The target is a family 3 carbonic anhydrase from Anaerovibrio.

Target sequence: MGNVMTLADKKPELGKNVYVAPNAVVAGDVKIGDNSSIWFSSVVRGDINKVVIGSNSNIQDNSTIHTMWDTPTIIGNNVTIGHNVVVHCSKIHDNCLVGMGTVIMGYTEIGENCIIGANSFIPQNKKIPPNSMVYGNPAKLIRPLTEEEISALKESADAYRDIAKMYQENLKDI

Starting binder sequence: QKKKTVDEAVTEILEAVVAYGRDSNEESAKLLREEIAEVLRELSPSEREEARPELLDMLIEDQAEILEEALREVEQ

A model of the two together, with the target as the first chain:
């Protein structure tokens, strides 16, 4: 288990089969649902407000999940947060994929079944409708997802659950 | 009886724009314009001016043209 830390009276609550990589940090008022994973060099910090991550979600390497004073960060079920992503005081609904290198600013809401393209920037206060392909800096609504793309989002999340299990069982220090 | 906020209107319009993208053609563009206009009619003129930049920030050229048509329609 990686660095899962209490901050004063705020203790992380992890569901079943949660993988936290050895050098990841999970601190404070954080809830993580079953089968979710927090990958190498990622930070999930619930200090000035809470962080909720649902079930079967993955926070990939070098990503930061933080909050603002007045609003929690909430990530739903079956969500993939790609490498080197910043999520800062946002609500991300179920079955989304956030492409690597993306920055999501505060007071944002991402509807269910969305793909945010790699290296995108989502400004403060933006609300993304469900079933959307969105990318750019600043991000634009590009098109709806196809049914195949929506199905593939769940498959991607499931693949990361399986990879996390492999790491829990087989990763060892030399 | 319910008064629609600018934020609610922006959300509804963006949802309609995404749905239009499934099968974009002349008929679906007309239906989108009509749906946008219906939502805009629930807003005051000043609220429409507040919503306009929020919508345009998210829209690509084709979508933006349909929004502008709907705005012209409700302003008459």
């Amino acid at each position: 288990m990686g660095n899962v830390m209490t901050l004063a009276d705020k203790k992380p609550e992890l569901g079943k089969n949660v993988y936290v990589a050895p050098n990841a940090v999970v601190a404070g008022d954080v809830k993580i649902g079953d089968n979710s994973s927090i990958w190498f060099s990622s930070v999930v910090r619930g200090d000035i407000n809470k962080v909720v991550i649902g079930s079967n979600s993955n926070i990939q390497d070098n990503s930061t999940i933080h909050t603002m004073w007045d609003t929690p960060t909430i990530i739903g079920n079956n969500v993939t947060i790609g490498h080197n992503v910043v999520v800062h005081c946002s609500k991300i609904h179920d079955n989304c994929l956030v492409g690597m290198g993306t920055v999501i600013m505060g007071y944002t809401e991402i509807g269910e079944n969305c793909i945010i393209g790699a290296n995108s920037f989502i400004p403060q206060n933006k609300k993304i409708p469900p079933n959307s392909m969105v990318y750019g800096n600043p991000a634009k609504l590009i098109r709806p997802l196809t049914e195949e793309e929506i199905s593939a989002l769940k498959e991607s999340a499931d693949a990361y659950r399986d990879i996390a299990k492999m790491y829990q069982e087989n990763l060892k220090d030399i | 009886q319910k008064k629609k906020t600018v934020d609610e209107a922006v959300t509804e319009i963006l949802e309609a724009v995404v749905a239009y993208g499934r099968d974009s053609n002349e008929e679906s563009a007309k239906l989108l314009r009509e749906e946008i206009a219906e939502v805009l009619r629930e807003l005051s003129p000043s609220e429409r001016e507040e919503a306009r930049p929020e919508l345009l920030d998210m829209l690509i050229e084709d979508q933006a043209e349909i929004l502008e048509e709907a705005l012209r329609e409700v302003e008459q």

All structures and binding outcomes described here are computed predictions, not measurements.

## Mutant 1: T11N and L59P

In the T11N/L59P mutant, predicted recognition of the target is far poorer than in the starting design, which remains the running best. The binder's Thr11, in helix 1, only grazes target Lys127, and its loop residue Leu59 grazes target Lys140 and Leu141. The mutant cannot be placed reliably. Proline may distort the backbone beside binder Met58, which hydrogen-bonds to the backbone of target Leu141.

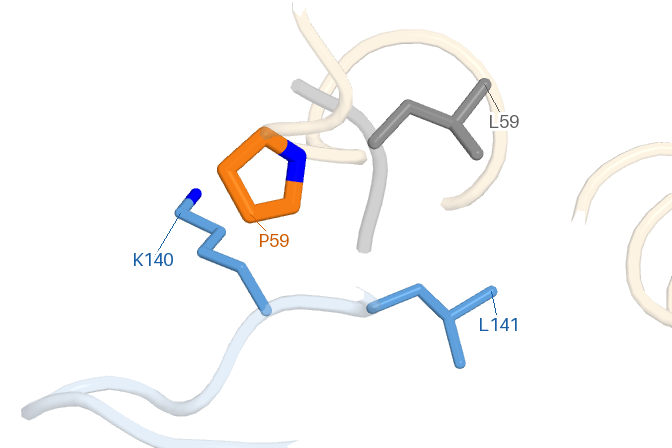
L59P overlaid on the earlier pose near target Lys140 and Leu141, with the old side chain gray, the new one orange and target residues blue. Each close-up shows one of several predicted models, with close polar atoms joined by dashes; the text counts only contacts that most of the models share.

## Mutant 2: G21M and M58F

Predicted binding with G21M and M58F roughly holds, and the running best is unchanged. In binder helix 1, Gly21 skims target Pro144, whereas methionine lies against Leu141, Arg143 and Pro144. In helix 3, Phe58 keeps the backbone bond but trades target Ile128 for Val134 and Ala139. Binder Glu54 gains a hydrogen bond to target Lys126, while Asp57 loses its salt bridge to that lysine and Leu14 leaves target Leu141. Gains and losses may cancel.

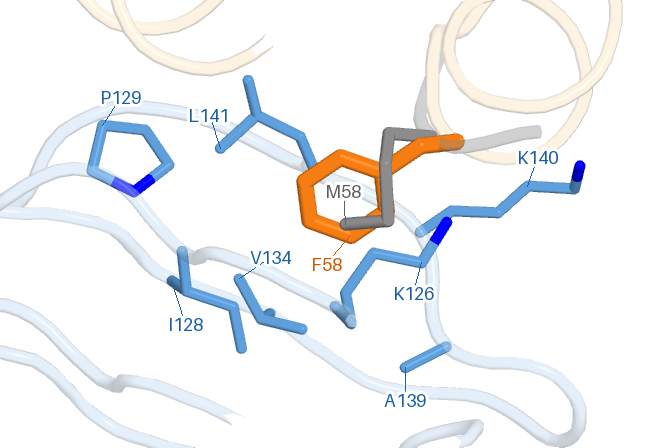
M58F among target Lys126, Ile128, Val134, Ala139 and Leu141.

## Mutant 3: R22Q and M58V

In this model, R22Q and M58V appear to leave the binder worse at binding the target. Binder Arg22 originally rests on target Pro144, and Met58 on Lys126, Ile128, Lys140 and Leu141. No dependable pose emerges. Both replacements are shorter and may fall short of these surfaces.

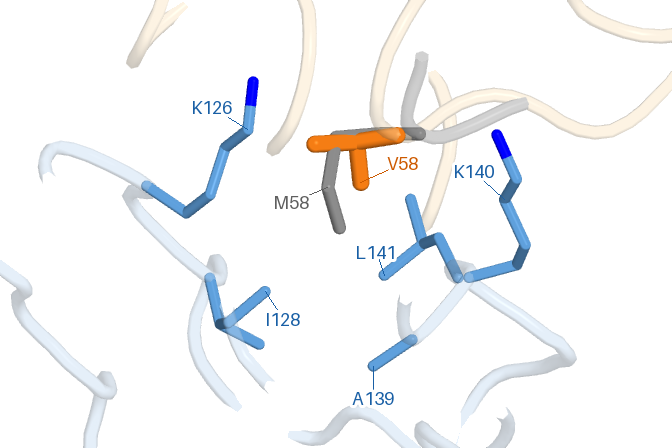
M58V near target Lys126, Ile128, Lys140 and Leu141.

## Mutant 4: L14N and R22K

L14N with R22K is likely, relative to the running best, highly beneficial for binding, and both swaps are carried forward. In binder helix 1, Asn14 keeps leucine's contacts with target Pro129 and Leu141, and Lys22 keeps arginine's with Pro144. Binder Val17 now meets target Leu141, and Val18 reaches Arg143. The less bulky side chains may let the helix sit closer, although neither swap can be credited alone.

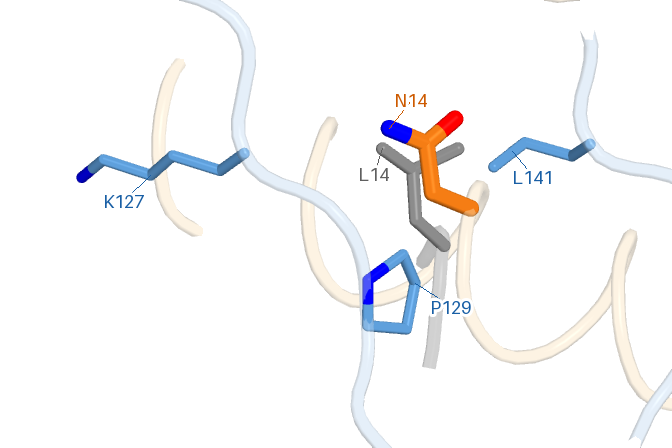
L14N beside target Lys127, Pro129 and Leu141.

## Mutant 5: K4I and E15Q

In the K4I/E15Q mutant, predicted recognition improves over the running best, and both swaps are kept. Binder position 4, in a loop, has no lasting target contact as lysine or isoleucine. Gln15 in helix 1 rests on target Pro129, as glutamate did. A neutral amide may suit this nonpolar ring better than a charge, but the contacts do not explain the gain.

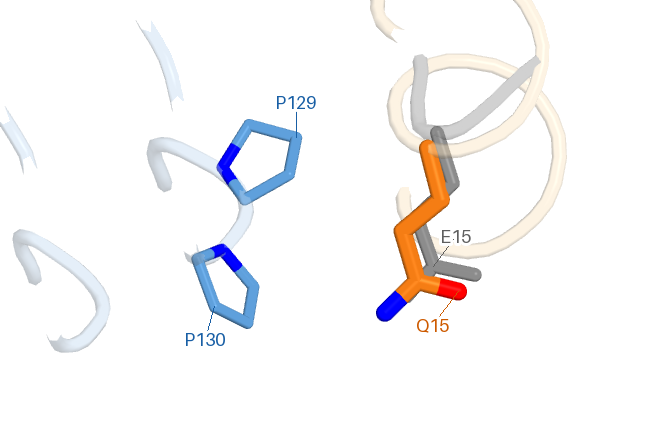
E15Q beside target Pro129 and Pro130.

## Mutant 6: G21M and M58F

Predicted binding with G21M and M58F, now added to the updated running best, worsens sharply. Binder Met21 again covers target Leu141, Arg143 and Pro144. Phe58 leaves target Lys126 and adds Pro129, Val134, Ala139 and Lys140, while binder Glu54 again bonds to Lys126. However, binder Asn14, Gln15 and Val18 lose target Leu141, Pro129 and Ser132, respectively. The added bulk may displace helix 1, so a pair tolerated in one background can be costly in another.

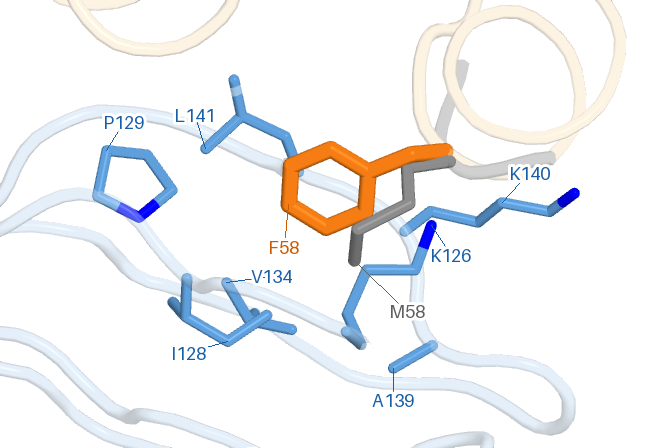
M58F among target Ile128, Pro129, Val134, Ala139 and Leu141.

## Mutant 7: M58F and I60V

In this model, M58F and I60V appear to leave the binder much worse at binding. Binder Phe58 keeps methionine's partners and adds target Pro129, Val134, Ala139 and Lys140. Loop residue Ile60 rests on target Lys140, which the shorter valine only brushes. The helix 1 contacts lost in mutant 6 disappear again without Met21, suggesting that the aromatic ring is responsible for that shift.

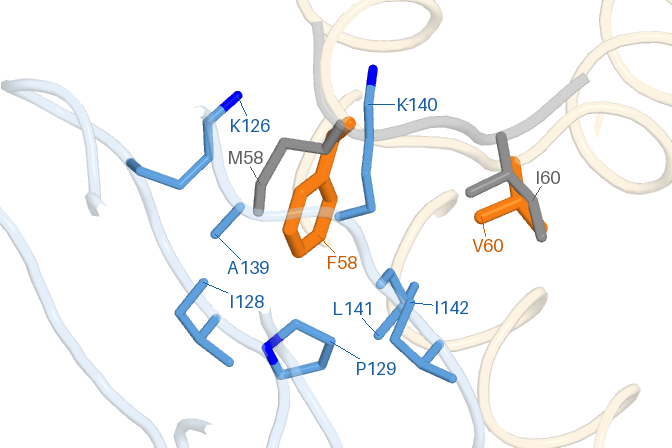
M58F and I60V near target Ile128, Lys140, Leu141 and Ile142.

## Mutant 8: K22N and D57L

K22N with D57L is likely strongly detrimental to binding relative to the running best. Binder Asp57, in helix 3, forms a salt bridge with target Lys126 and a backbone hydrogen bond with Lys140, while Lys22 rests on target Pro144. The mutant's pose is uncertain. Leucine cannot form the salt bridge, and asparagine may be too short to reach the proline.

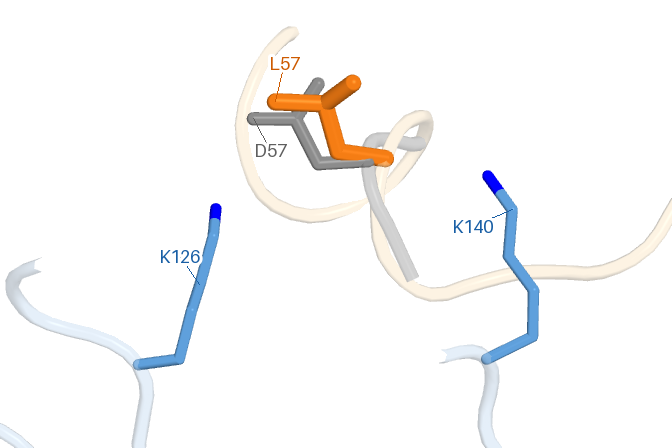
D57L overlaid on the earlier pose near target Lys126 and Lys140.

## Mutant 9: G21M and S46A

In the G21M/S46A mutant, predicted recognition is far poorer than in the running best. Binder Gly21 lies just within reach of target Ile142, Arg143 and Pro144, and Ser46 in helix 3 has no persistent contact. No reliable complex is obtained. Methionine may crowd the target strand in this background, though an effect of Ala46 on the fold is also possible.

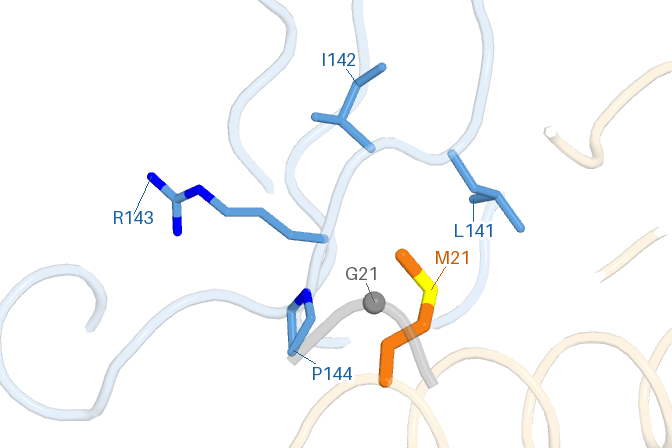
G21M near target Leu141, Ile142, Arg143 and Pro144.

## Mutant 10: G21N and M58Y

Predicted binding with G21N and M58Y worsens greatly. Binder Asn21 makes no stable contact where glycine skimmed the target. Tyr58 keeps the backbone bond to target Leu141 and gains a hydrogen bond to the backbone of Lys127, but loses Ile128. Binder Val17 and Lys22 come away from target Leu141 and Pro144, and the new bond apparently does not compensate.

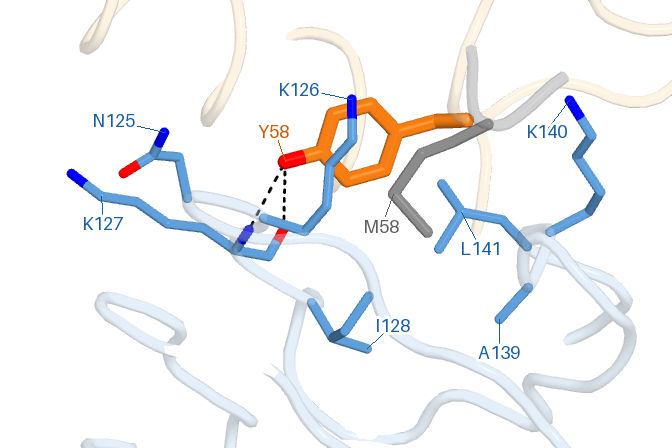
M58Y near target Lys126, Lys127, Ile128 and Leu141.

## Mutant 11: Q15I and M58F

In this model, Q15I and M58F appear to leave the binder far worse at binding. Binder Ile15 only grazes target Pro129, on which glutamine rested. Phe58 keeps the backbone bond but moves from target Lys126 and Ile128 to Val134, Ala139 and Lys140. Binder Val18 loses target Ser132 and Arg143, again consistent with an aromatic ring unsettling helix 1.

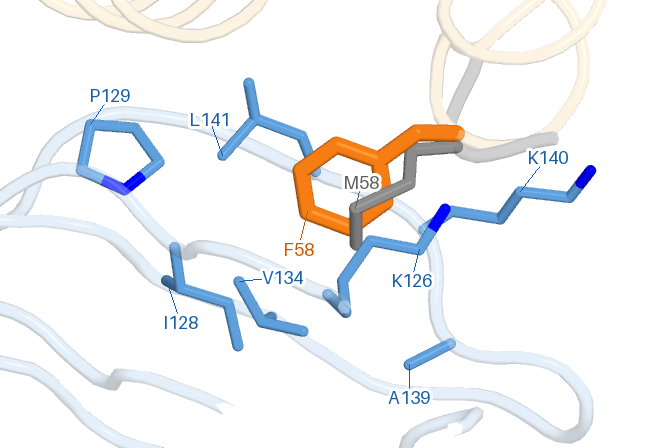
M58F among target Lys126, Ile128, Val134, Ala139 and Lys140.

## Mutant 12: K22Q and I60V

K22Q with I60V is likely, relative to the running best, very detrimental to binding. Binder Lys22 and Ile60 contact target Pro144 and Lys140, respectively, and the mutant has no trustworthy pose. Shortening both side chains may weaken both contacts at once.

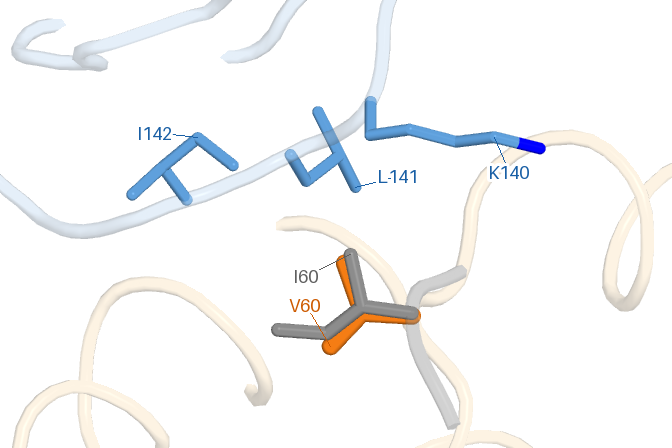
I60V overlaid on the earlier pose near target Lys140, Leu141 and Ile142.

## Mutant 13: K22L and I60V

In the K22L/I60V mutant, predicted recognition is much poorer than in the running best. The same binder contacts with target Pro144 and Lys140 are at stake, and placement is again uncertain. Leucine's nonpolar character might suit a proline, but it is insufficient alongside Val60, which may itself be the liability.

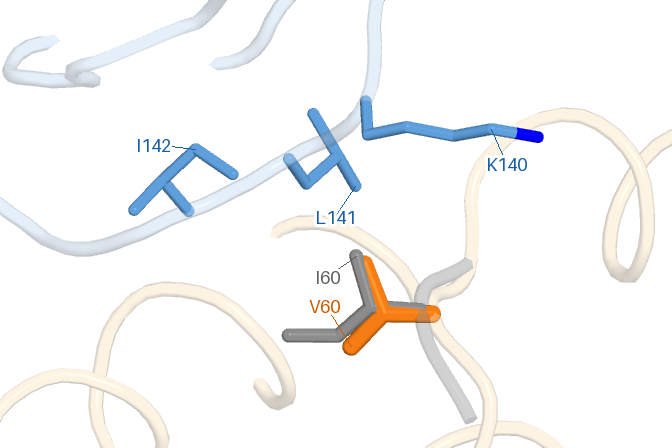
I60V superposed on the earlier pose beside target Lys140, Leu141 and Ile142.

## Mutant 14: T11V and L59S

Predicted binding with T11V and L59S worsens steeply. In the running best, binder Thr11 has no sustained contact and Leu59 only brushes target Lys140 and Leu141. The mutant does not dock convincingly. These marginal contacts do not explain the loss, and Leu59 may instead support the binder's own structure.

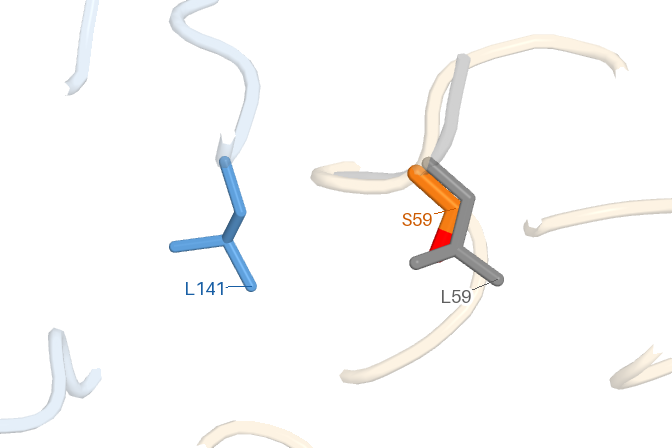
L59S near target Leu141.

## Mutant 15: K22S and Q63N

In this model, K22S and Q63N appear to leave the binder much worse at binding. Binder Gln63, in helix 4, hydrogen-bonds to the backbone of target Leu141, and Lys22 meets target Pro144. No secure pose results. Asparagine keeps the amide but is one carbon shorter, and serine lacks lysine's long aliphatic stem, so both may be out of reach.

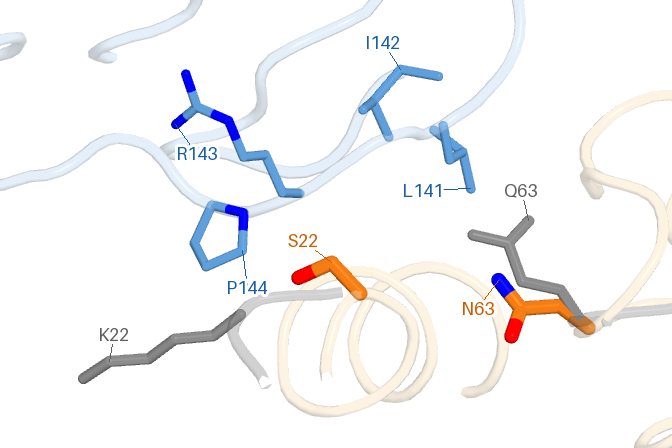
K22S and Q63N overlaid on the earlier pose near target Leu141, Ile142, Arg143 and Pro144.

## Mutant 16: A19R and L59N

A19R with L59N is likely highly detrimental to binding relative to the running best. Binder Ala19, in helix 1, skims target Pro144, and Leu59 skims Lys140 and Leu141. The mutant's position is unresolved. Arginine may crowd the proline or be repelled by target Arg143, while asparagine may remove nonpolar support from the binder's loop.

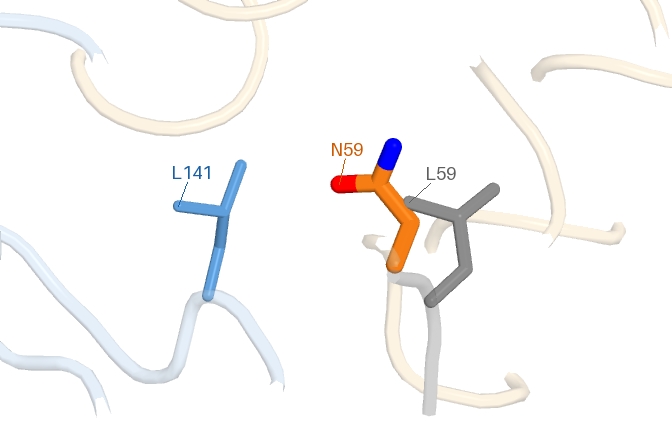
L59N near target Leu141.

## Mutant 17: E54D and L56R

In the E54D/L56R mutant, predicted recognition is far poorer than in the running best. In binder helix 3, Glu54 lightly contacts target Lys126, and Leu56 lightly contacts Lys140. No reliable pose is found. Aspartate shortens the acid's reach, and arginine brings positive charge close to a target lysine, either of which could contribute.

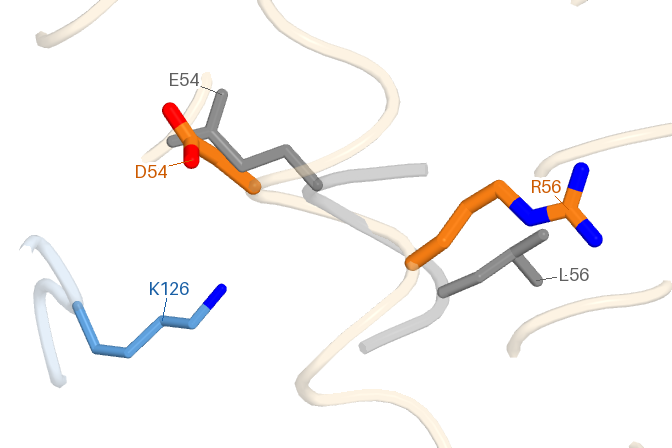
E54D and L56R near target Lys126.

## What the predictions favor

The best design overall is mutant 5, which carries K4I, L14N, E15Q and R22K. It is predicted to bind far better than the starting design, with a confidently modelled interface.

Final binder sequence: QKKITVDEAVTEINQAVVAYGKDSNEESAKLLREEIAEVLRELSPSEREEARPELLDMLIEDQAEILEEALREVEQ

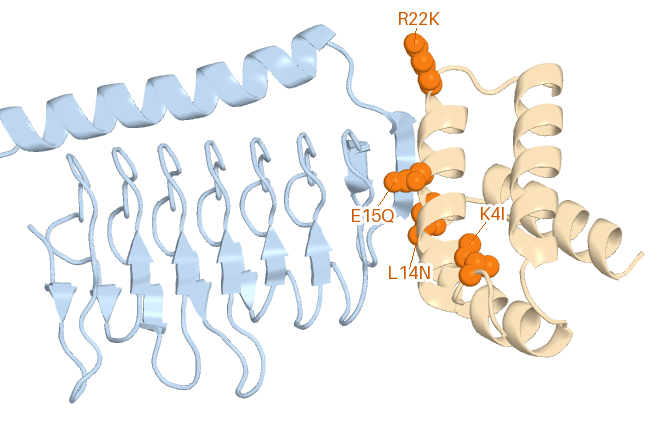
The final complex, with the target pale blue, the binder pale orange and the side chains that differ from the start as orange spheres.

The predictions favor a binder that closely follows the target strand from Lys140 to Pro144 and the neighboring loop from Lys126 to Pro129. On binder helix 1, they favor neutral amides at positions 14 and 15 against target Pro129, compact valines at 17 and 18 against Leu141, and a long basic side chain at 22 against Pro144, with lysine in the best design. Positions 19 and 21 are best left small.

Binder position 57 favors an acid paired with target Lys126. Position 58 favors flexible methionine, which contacts target Lys126, Ile128 and Leu141 while its backbone bonds to Leu141. Isoleucine at 60 covers target Lys140, glutamine at 63 reaches the Leu141 backbone, and leucine at 59 is worth retaining despite its slight contact.

The predictions argue against aromatic bulk at binder position 58 in the improved design, shorter side chains at 58, 60 or 63, uncharged residues at 22 or 57, and added positive charge near the target's lysines and arginine. Because every mutant combines two swaps, these single-position preferences remain inferences. Extra contacts at one position appear to be a poor trade when helix 1 loses its fit against the target.